A tryptophan is the landmark of this site, sitting on a helix close to a lysine and a glutamate, with an acid-rich helix and several loops nearby. The target was the putative monovalent cation/H+ antiporter subunit E from Corynebacterium, possibly just one domain of it, and the binder was a nanobody.

Target: MNTLIYIPWLIKEIVVSAVTLAFSALRPHTGFDPVVVAYPLRVRSQWQIFWFSTSITVTPGTLSLGLRAPKREGDPTILLVQAVHGADPREVVDGLADMEARLAPAVRGQELQLAEDYYRRVS

Starting nanobody: QVQLQESGGGLVQPGGSLRLSCAASGDISQFYDEGWYRQSPGKQRELVATIYDDGGTTHVYSVKGRFTISRENAKNAWYLQMNSLKPEDTGVYYCHARIGFLNSSWGQGTQVTVSS

In silico complex, binder last:
Amino acid sequence: MNTLIYIPWLIKEIVVSAVTLAFSALRPHTGFDPVVVAYPLRVRSQWQIFWFSTSITVTPGTLSLGLRAPKREGDPTILLVQAVHGADPREVVDGLADMEARLAPAVRGQELQLAEDYYRRVS
Amino acid sequence: QVQLQESGGGLVQPGGSLRLSCAASGDISQFYDEGWYRQSPGKQRELVATIYDDGGTTHVYSVKGRFTISRENAKNAWYLQMNSLKPEDTGVYYCHARIGFLNSSWGQGTQVTVSS
């Protein structure tokens, strides 16, 4: 059901992101400000985590770097994501949250367990 | 590129109300979501409320029950009704629109001050 909606949406996002990134590379001020965010997953199925991570990596401008296991019972699994346009790291987190909700609509409305130190600049 | 303009900020006493408005230069019916952020002095910008393309809303816990976000697609605008304002709500409020994945637009910001 959701696959019929999600896959076409993802293909469109891949194309749009590729065009956006190409324009950024041609501008005098590229706007590149790379960041790594520690995204707290709301999806828990290994299948959903796989598709979410794959979606991020095939989308130009973002890259899934790996998973970090929860430190305590009840803490979320963390997906490390690098984004090339990270001037506002919270914007990156919120964009990922939208993608996660499109993949798995049941998570929409669940609070993200975002840590205070959720991002690191890549200089 | 979509331009966003906030209005409705100002000075208000604790317990008072304000309604912030954001007007977009383009058609908002295709946007992924619209929202409001705020930046208090000495703090990072934080999400206050979001309205999604399906009409669903979220609010940060500190404003839940006090602030209400709404949208008028016909006017290319969305609103933040802020009730029961507290001094900690003081800050610059920015409207925000997510037009696509990691593609968004910000307003210039409007000052909201809650003080006696």
């Amino acid at each position: 059901m959701n696959t019929l909606i999600y896959i076409p949406w993802l293909i469109k996002e891949i194309v749009v992101s590729a065009v956006t990134l190409a324009f950024s590379a041609l501008r005098p001020h590229t706007g590149f400000d790379p960041v790594v965010v520690a995204y707290p997953l709301r999806v828990r199925s290994q299948w959903q985590i796989f598709w979410f991570s794959t979606s991020i990596t095939v989308t130009p401008g973002t890259l899934s770097l790996g998973l970090r296991a929860p430190k305590r019972e009840g803490d979320p699994t963390i997906l490390l994501v690098q984004a090339v346009h990270g001037a506002d790291p919270r914007e990156v987190v919120d964009g990922l949250a939208d993608m996660e909700a499109r993949l798995a609509p049941a998570v929409r409305g669940q609070e993200l367990q975002l840590a205070e130190d959720y991002y690191r600049r890549v200089s | 590129q979509v331009q966003l303009q906030e209005s409705g900020g100002g000075l208000v006493q604790p317990g008072g109300s304000l309604r912030l408005s954001c007007a977009a230069s383009g058609d908002i019916s295709q946007f992924y979501d619209e929202g409001w952020y705020r930046q208090s002095p000495g703090k990072q910008r934080e999400l206050v409320a979001t309205i999604y393309d399906d009409g669903g809303t979220t609010h940060v816990y500190s404003v839940k029950g006090r602030f209400t976000i709404s949208r008028e697609n016909a006017k290319n605008a969305w609103y933040l009704q802020m009730n029961s304002l507290k001094p900690e709500d003081t800050g610059v409020y920015y409207c925000h629109a997510r037009i696509g994945f990691l593609n968004s637009s910000w307003g210039q910001g409007t000052q909201v001050t809650v003080s006696s």

Every structure and outcome here was computed, and none was measured at the bench. Numbering runs sequentially along each chain, without an antibody scheme. Each candidate was built from, and compared with, the best design up to that point, called the parent sequence. Mutations are always in the nanobody.

## Candidate 1: Phe101Leu

Phe101 in CDR3 lay against the target's Glu13, Thr59, Thr62, Gly95, Leu96 and Met99, with a backbone hydrogen bond to Glu13. Phe101Leu was disfavored by the calculation, and no reliable complex emerged. In this background, leucine may have filled the pocket too loosely.

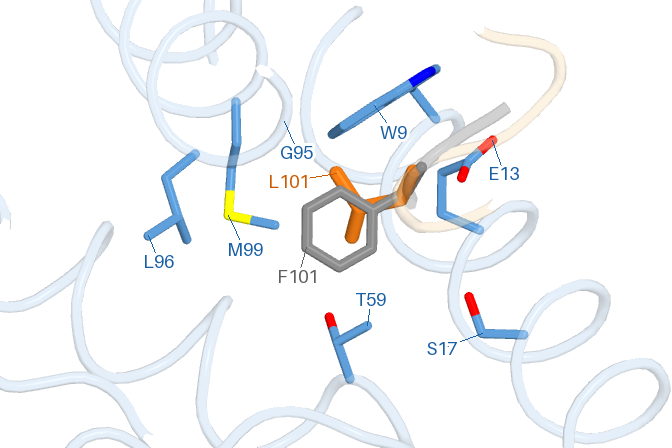
Phe101Leu near target Glu13, Thr59, Leu96 and Met99, with the old side chain gray, the new one orange and target residues blue. The close-ups each come from a single predicted structure, whose polar contacts are dashed; the text follows the consensus of the predictions, so the two can differ.

## Candidate 2: Asp53Tyr + His96Lys + Arg98Asn

Asp53 in CDR2 formed a salt bridge with target Arg102. In CDR3, His96 hydrogen-bonded to target Glu91, and Arg98 rested on target Asp94. The combination scored below the parent sequence and could not be placed confidently. Losing charge complementarity is a plausible cause, though no single mutation can be blamed.

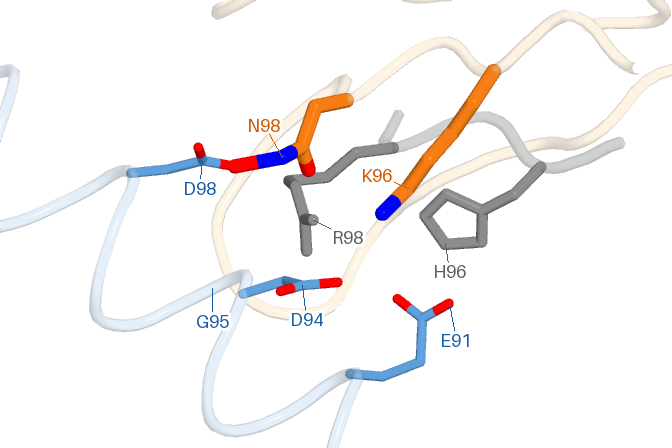
His96Lys and Arg98Asn beside target Glu91, Asp94 and Asp98.

## Candidate 3: Phe101His

This mutation put histidine in place of the CDR3 ring touching the target's Leu96 and Met99. The result was a predicted loss, with an uncertain binding mode. A polar ring probably suits those greasy neighbors poorly.

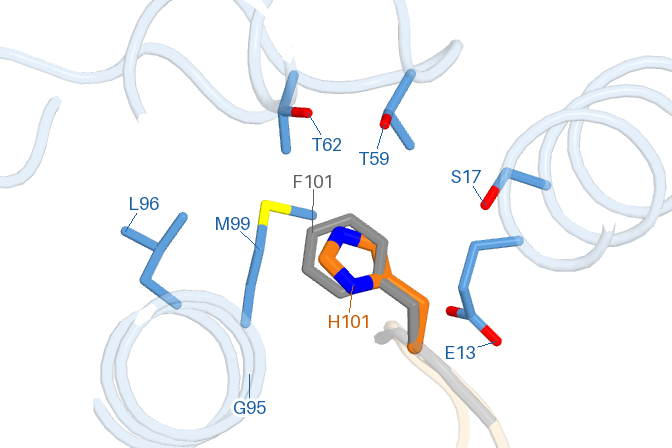
Phe101His among target Glu13, Thr62, Leu96 and Met99.

## Candidate 4: Tyr32Ser

Tyr32 in CDR1 hydrogen-bonded to the target's Trp9, Lys12 and Glu13 and leaned on Trp9 and Glu13. Serine was inferior by the score and gave no dependable pose. It may be too short to maintain that polar network.

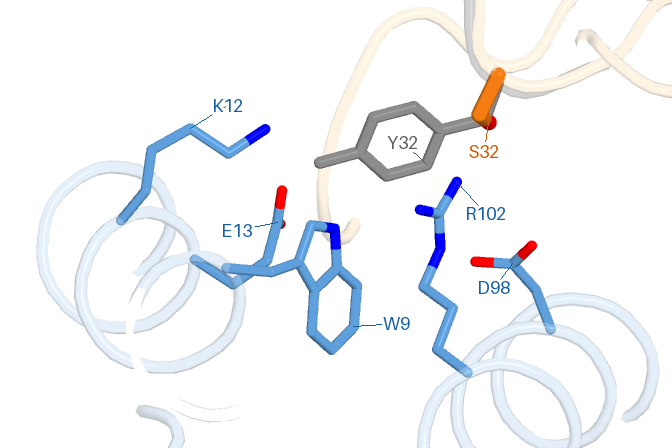
Tyr32Ser, laid onto the earlier design's pose, near target Trp9, Lys12 and Glu13.

## Candidate 5: Tyr32Asn

The same tyrosine, bonded to target Trp9, Lys12 and Glu13, became asparagine. The calculation favored this, making it the parent sequence. Asn32 kept a hydrogen bond and contact with Trp9 and now touched target Arg102, including through a backbone hydrogen bond. The amide perhaps combined a compact fit with more reach than serine. Elsewhere, binder Asp54 and Thr58 engaged target Arg108, while binder His96 lost its hydrogen bond to Glu91.

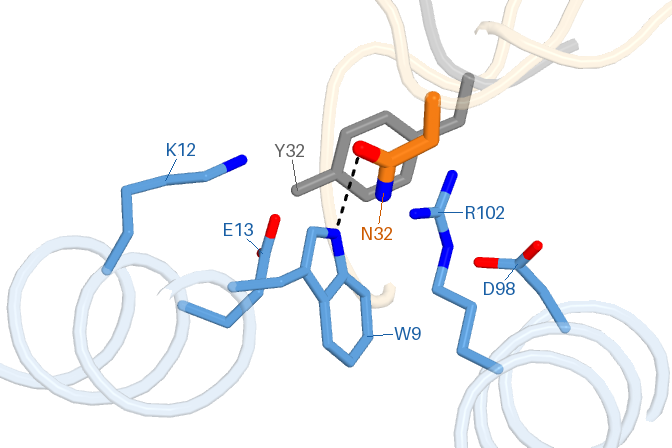
Tyr32Asn with target Trp9, Lys12, Glu13 and Arg102.

## Candidate 6: Gly100Ser

Gly100 in CDR3 only grazed target Glu13. Serine scored above it and was carried forward. It merely brushed target Glu13 and Val16, and binder Thr58 picked up target Gly109. Such light contacts explain little, but serine may have steadied the loop.

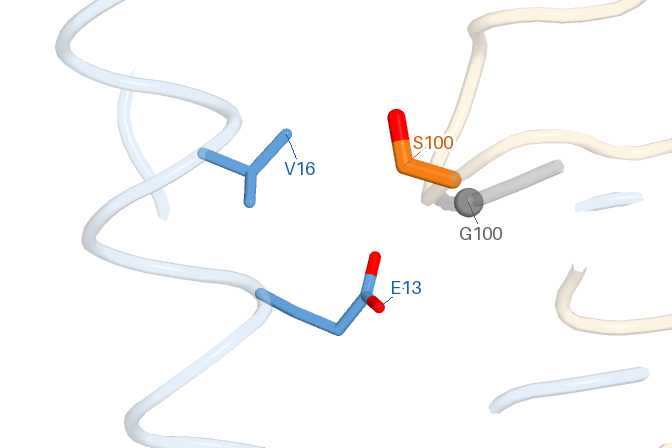
Gly100Ser beside target Glu13 and Val16.

## Candidate 7: Ile99Leu + Phe101Leu + Ser104Gln

Within CDR3, Ile99 had no lasting partner, Phe101 filled the pocket by target Leu96, and Ser104 hydrogen-bonded to target Glu91. Together the mutations were predicted to be harmful.

Leu99 gained contact with target Val16 and a backbone hydrogen bond to Lys12. Leu101 kept the Glu13 backbone bond but no longer lay against Thr59 or Met99, and Gln104 bonded to Glu91's backbone. These mixed changes did not single out a cause.

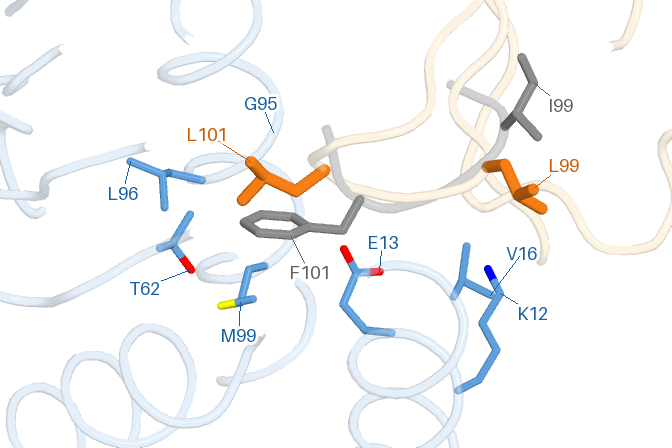
Ile99Leu and Phe101Leu near target Lys12, Val16, Leu96 and Met99.

## Candidate 8: Thr58Tyr + Ile99Leu + Phe101Leu

Thr58 in CDR2 touched the target's Arg108 and Gly109, while Ile99 was still unengaged and Phe101 occupied its pocket. This set was a predicted gain and became the parent sequence.

Tyr58 reached target Glu111 with a hydrogen bond. Leu99 again met target Lys12 and Val16, and Leu101 made backbone hydrogen bonds to target Glu13 and His85. Both leucines were in candidate 7 too, so the difference lay in adding Tyr58, keeping Ser104, or both.

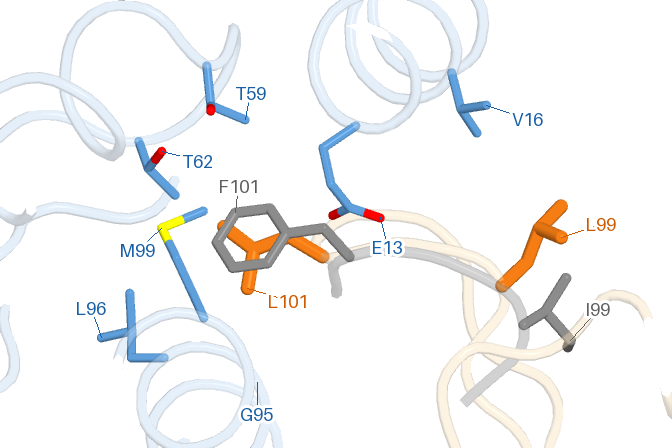
Ile99Leu and Phe101Leu with target Glu13, Val16, Thr62 and Leu96.

## Candidate 9: Asn32Ser + Tyr52Leu + Tyr58Phe

Asn32 bonded to the target's Trp9, Lys12, Glu13 and Arg102. In CDR2, Tyr52 lay against target Asp98 and Arg108, and Tyr58 bonded to target Glu111. The candidate scored far below the parent sequence, without a trustworthy complex. Removing an amide, a ring and a hydroxyl together probably weakened several anchors.

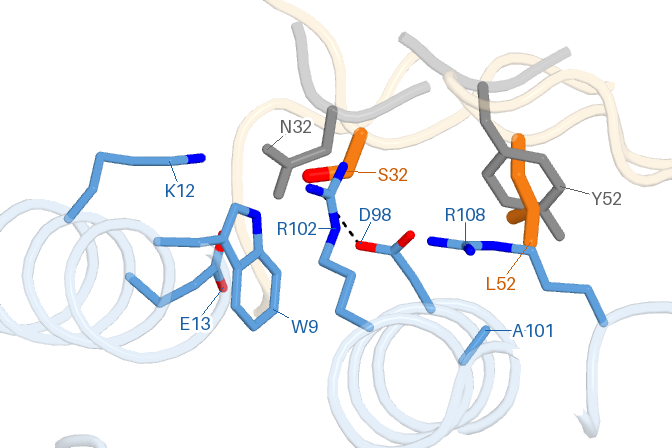
Asn32Ser and Tyr52Leu near target Trp9, Asp98, Arg102 and Arg108.

## Candidate 10: His59Tyr

His59 in CDR2 made no sustained contact with the target. Tyrosine was predicted to be harmless but no better, and was not kept. It found no partner either, which likely explains the tie, although binder Tyr58 lost touch with target Gly109.

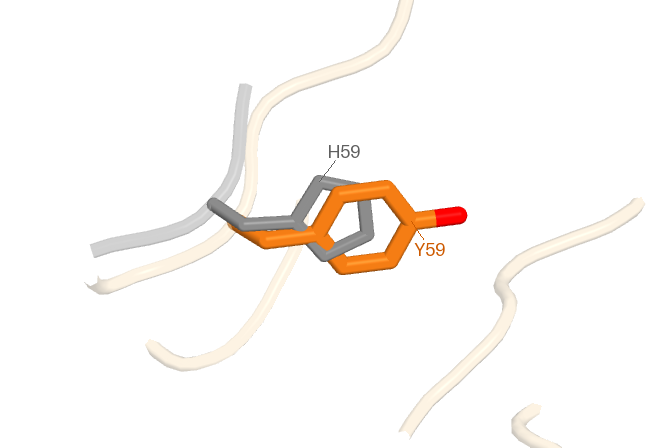
His59Tyr, with no target residue close enough to draw.

## Candidate 11: Phe31Tyr + Leu102Val + Ser104His

Phe31 in CDR1 had no regular partner. In CDR3, Leu102 touched the target's Ser17, Gly61 and His85, and Ser104 bonded to target Glu91. The trio was superior by the score and became the parent sequence.

Tyr31 skimmed target Lys12, Val102 added target Thr20, and His104 both bonded to and rested on Glu91. Binder Gln30 gained a backbone hydrogen bond to Lys12, and binder Ser100 a hydrogen bond to Ser17. Closer seating along that helix may have been the shared benefit.

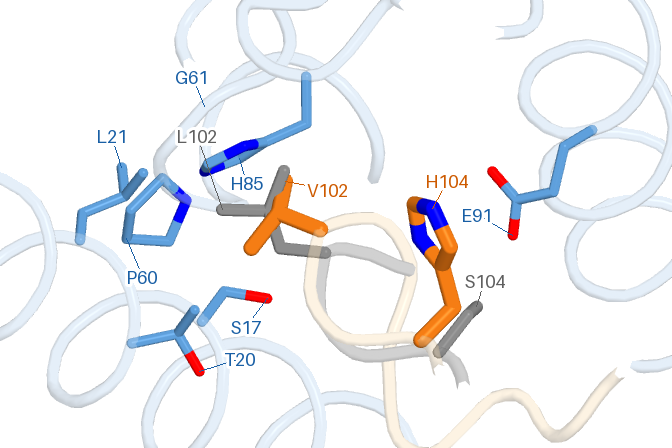
Leu102Val and Ser104His near target Ser17, Thr20, His85 and Glu91.

## Candidate 12: Leu99Asp

Leu99 touched target Val16 and made a backbone hydrogen bond to target Lys12. The calculation disfavored aspartate. Asp99 kept both contacts and even added a salt bridge to Lys12, while binder Val102 lost target Gly61. The ion pair may not have repaid the cost of putting a charge against nonpolar Val16.

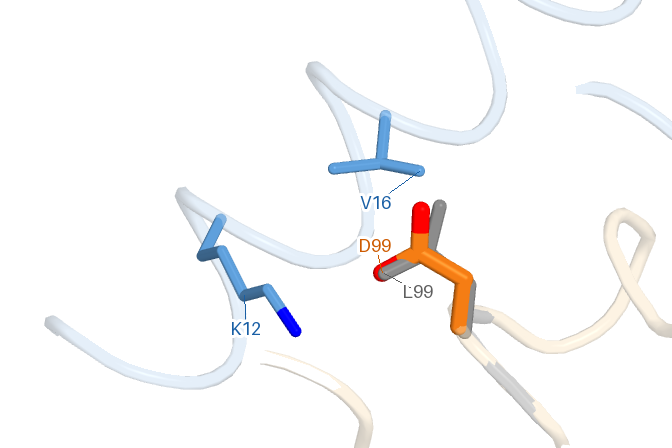
Leu99Asp beside target Lys12 and Val16.

## Candidate 13: Ser100Gly

By now Ser100 rested on target Val16 and hydrogen-bonded to Ser17. Returning to glycine brought a large predicted loss and left the pose unresolved. Earlier designs had tolerated glycine, so the remodeled loop had apparently come to depend on serine's hydroxyl or lower flexibility.

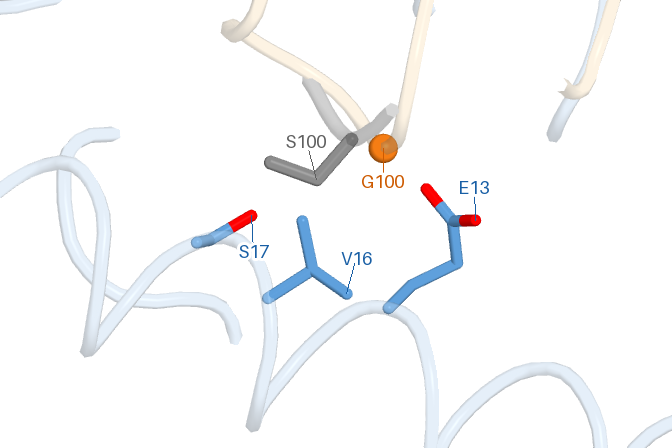
Ser100Gly near target Glu13, Val16 and Ser17.

## Candidate 14: Asp33Tyr

Asp33 in CDR1 sat close to target Asp98, a pairing of like charges. Tyrosine was strongly disfavored. Tyr33 lay against Asp98 and hydrogen-bonded to the backbone of target Gly95, so the contacts do not explain the drop. Its bulk may have strained the neighboring loops.

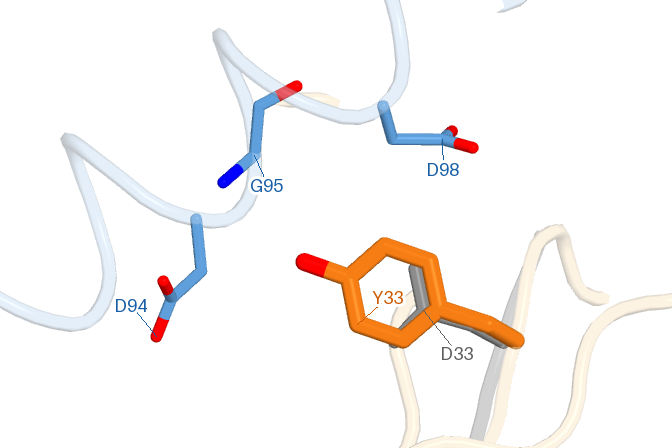
Asp33Tyr facing target Asp94, Gly95 and Asp98.

## Candidate 15: His104Ser

His104 lay against target Glu91 and hydrogen-bonded to it. Serine scored about level, and the parent sequence stayed. Ser104 preserved the hydrogen bond, suggesting that the ring contributed little.

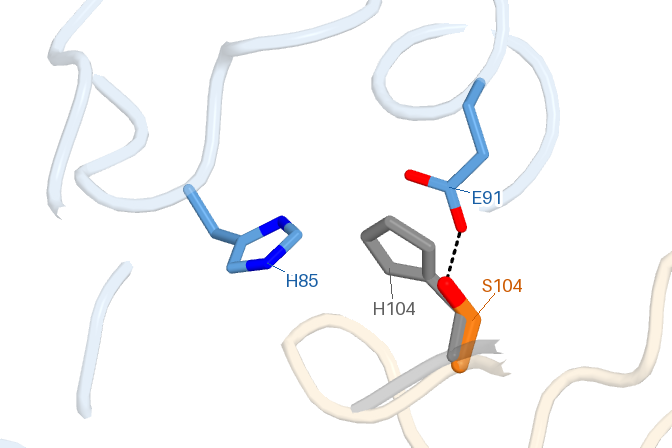
His104Ser beside target His85 and Glu91.

## Candidate 16: Asn32Thr + Tyr58Phe + Arg98Leu

Asn32 held its network around target Trp9, Tyr58 bonded to target Glu111, and Arg98 now formed a salt bridge with target Glu91 while touching Gly95. This combination was markedly inferior by the score, with no credible placement. Lost polar pairings are the likely reason, but their shares cannot be separated.

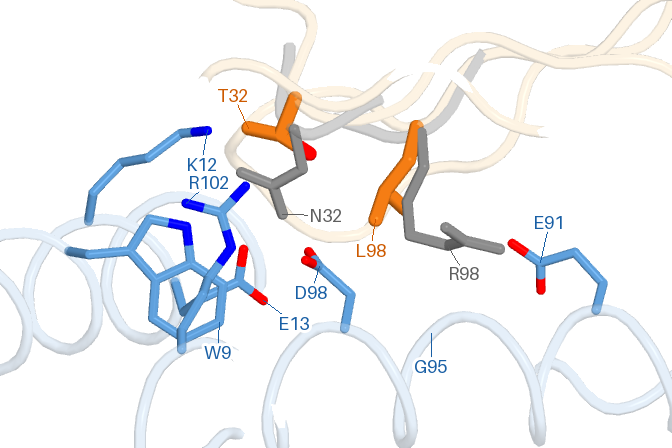
Asn32Thr and Arg98Leu, laid onto the earlier design's pose, near target Trp9, Glu13, Glu91 and Arg102.

## Candidate 17: Ser100Ile

Ser100, nestled against target Val16 and bonded to Ser17, became isoleucine. That was predicted to be very harmful, and the complex could not be modeled with confidence. Like glycine, isoleucine lacks the hydroxyl, and its branching may also have crowded the helix.

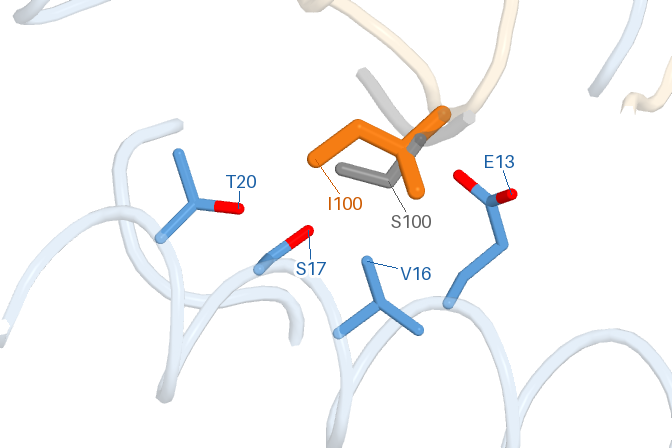
Ser100Ile near target Val16, Ser17 and Thr20.

## Candidate 18: Tyr58Thr

Tyr58 hydrogen-bonded to target Glu111. Restoring threonine made essentially no difference to the score and was not adopted. Thr58 only brushed target Arg108, so the Glu111 bond looked dispensable in this background.

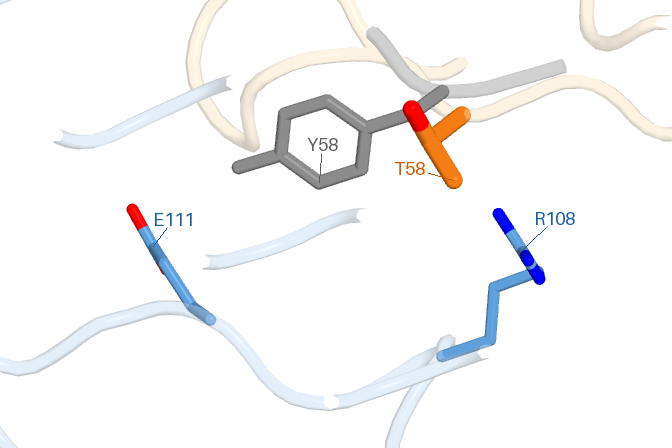
Tyr58Thr near target Arg108 and Glu111.

## The best design and what the target wants

Candidate 11 was best overall, scoring far above the start with a confidently predicted interface. It carried Phe31Tyr + Tyr32Asn + Thr58Tyr + Ile99Leu + Gly100Ser + Phe101Leu + Leu102Val + Ser104His.

Final nanobody: QVQLQESGGGLVQPGGSLRLSCAASGDISQYNDEGWYRQSPGKQRELVATIYDDGGTYHVYSVKGRFTISRENAKNAWYLQMNSLKPEDTGVYYCHARLSLVNHSWGQGTQVTVSS

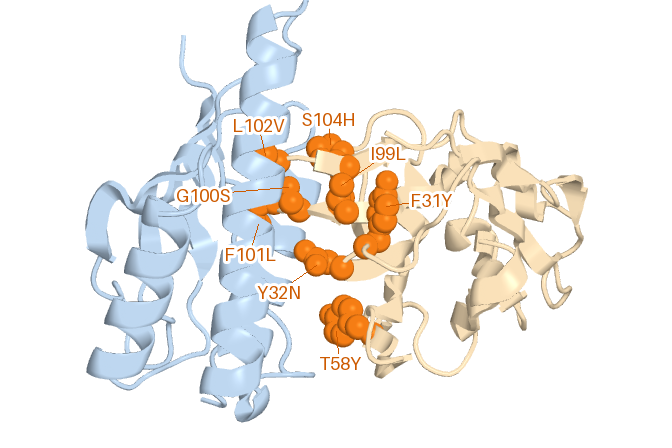
The whole final complex, with the target pale blue, the binder pale orange and side chains that differ from the start as orange spheres.

The predictions favored a CDR3 fitted closely to the target helix running from Lys12 to Thr20. That meant a nonpolar residue at binder position 99 against Val16, a small hydroxyl at 100 for Ser17, and a hydrophobic side chain at 101 beside Leu96. Leucine at 101 was favored only in combination with other mutations. At binder position 32, asparagine best served target Trp9 and its charged neighbors.

The favored designs also kept binder His96, Arg98 and a hydrogen-bonding residue at 104 facing target Glu91, and binder Asp53 facing target Arg102, although positions 53, 96 and 98 were never tested alone. Binder positions 58 and 59 tolerated the single swaps tried.

The predictions argued against serine at binder position 32, tyrosine at 33, aspartate at 99, glycine or isoleucine at 100, and histidine at 101, even where the change added a salt bridge or removed an apparent repulsion.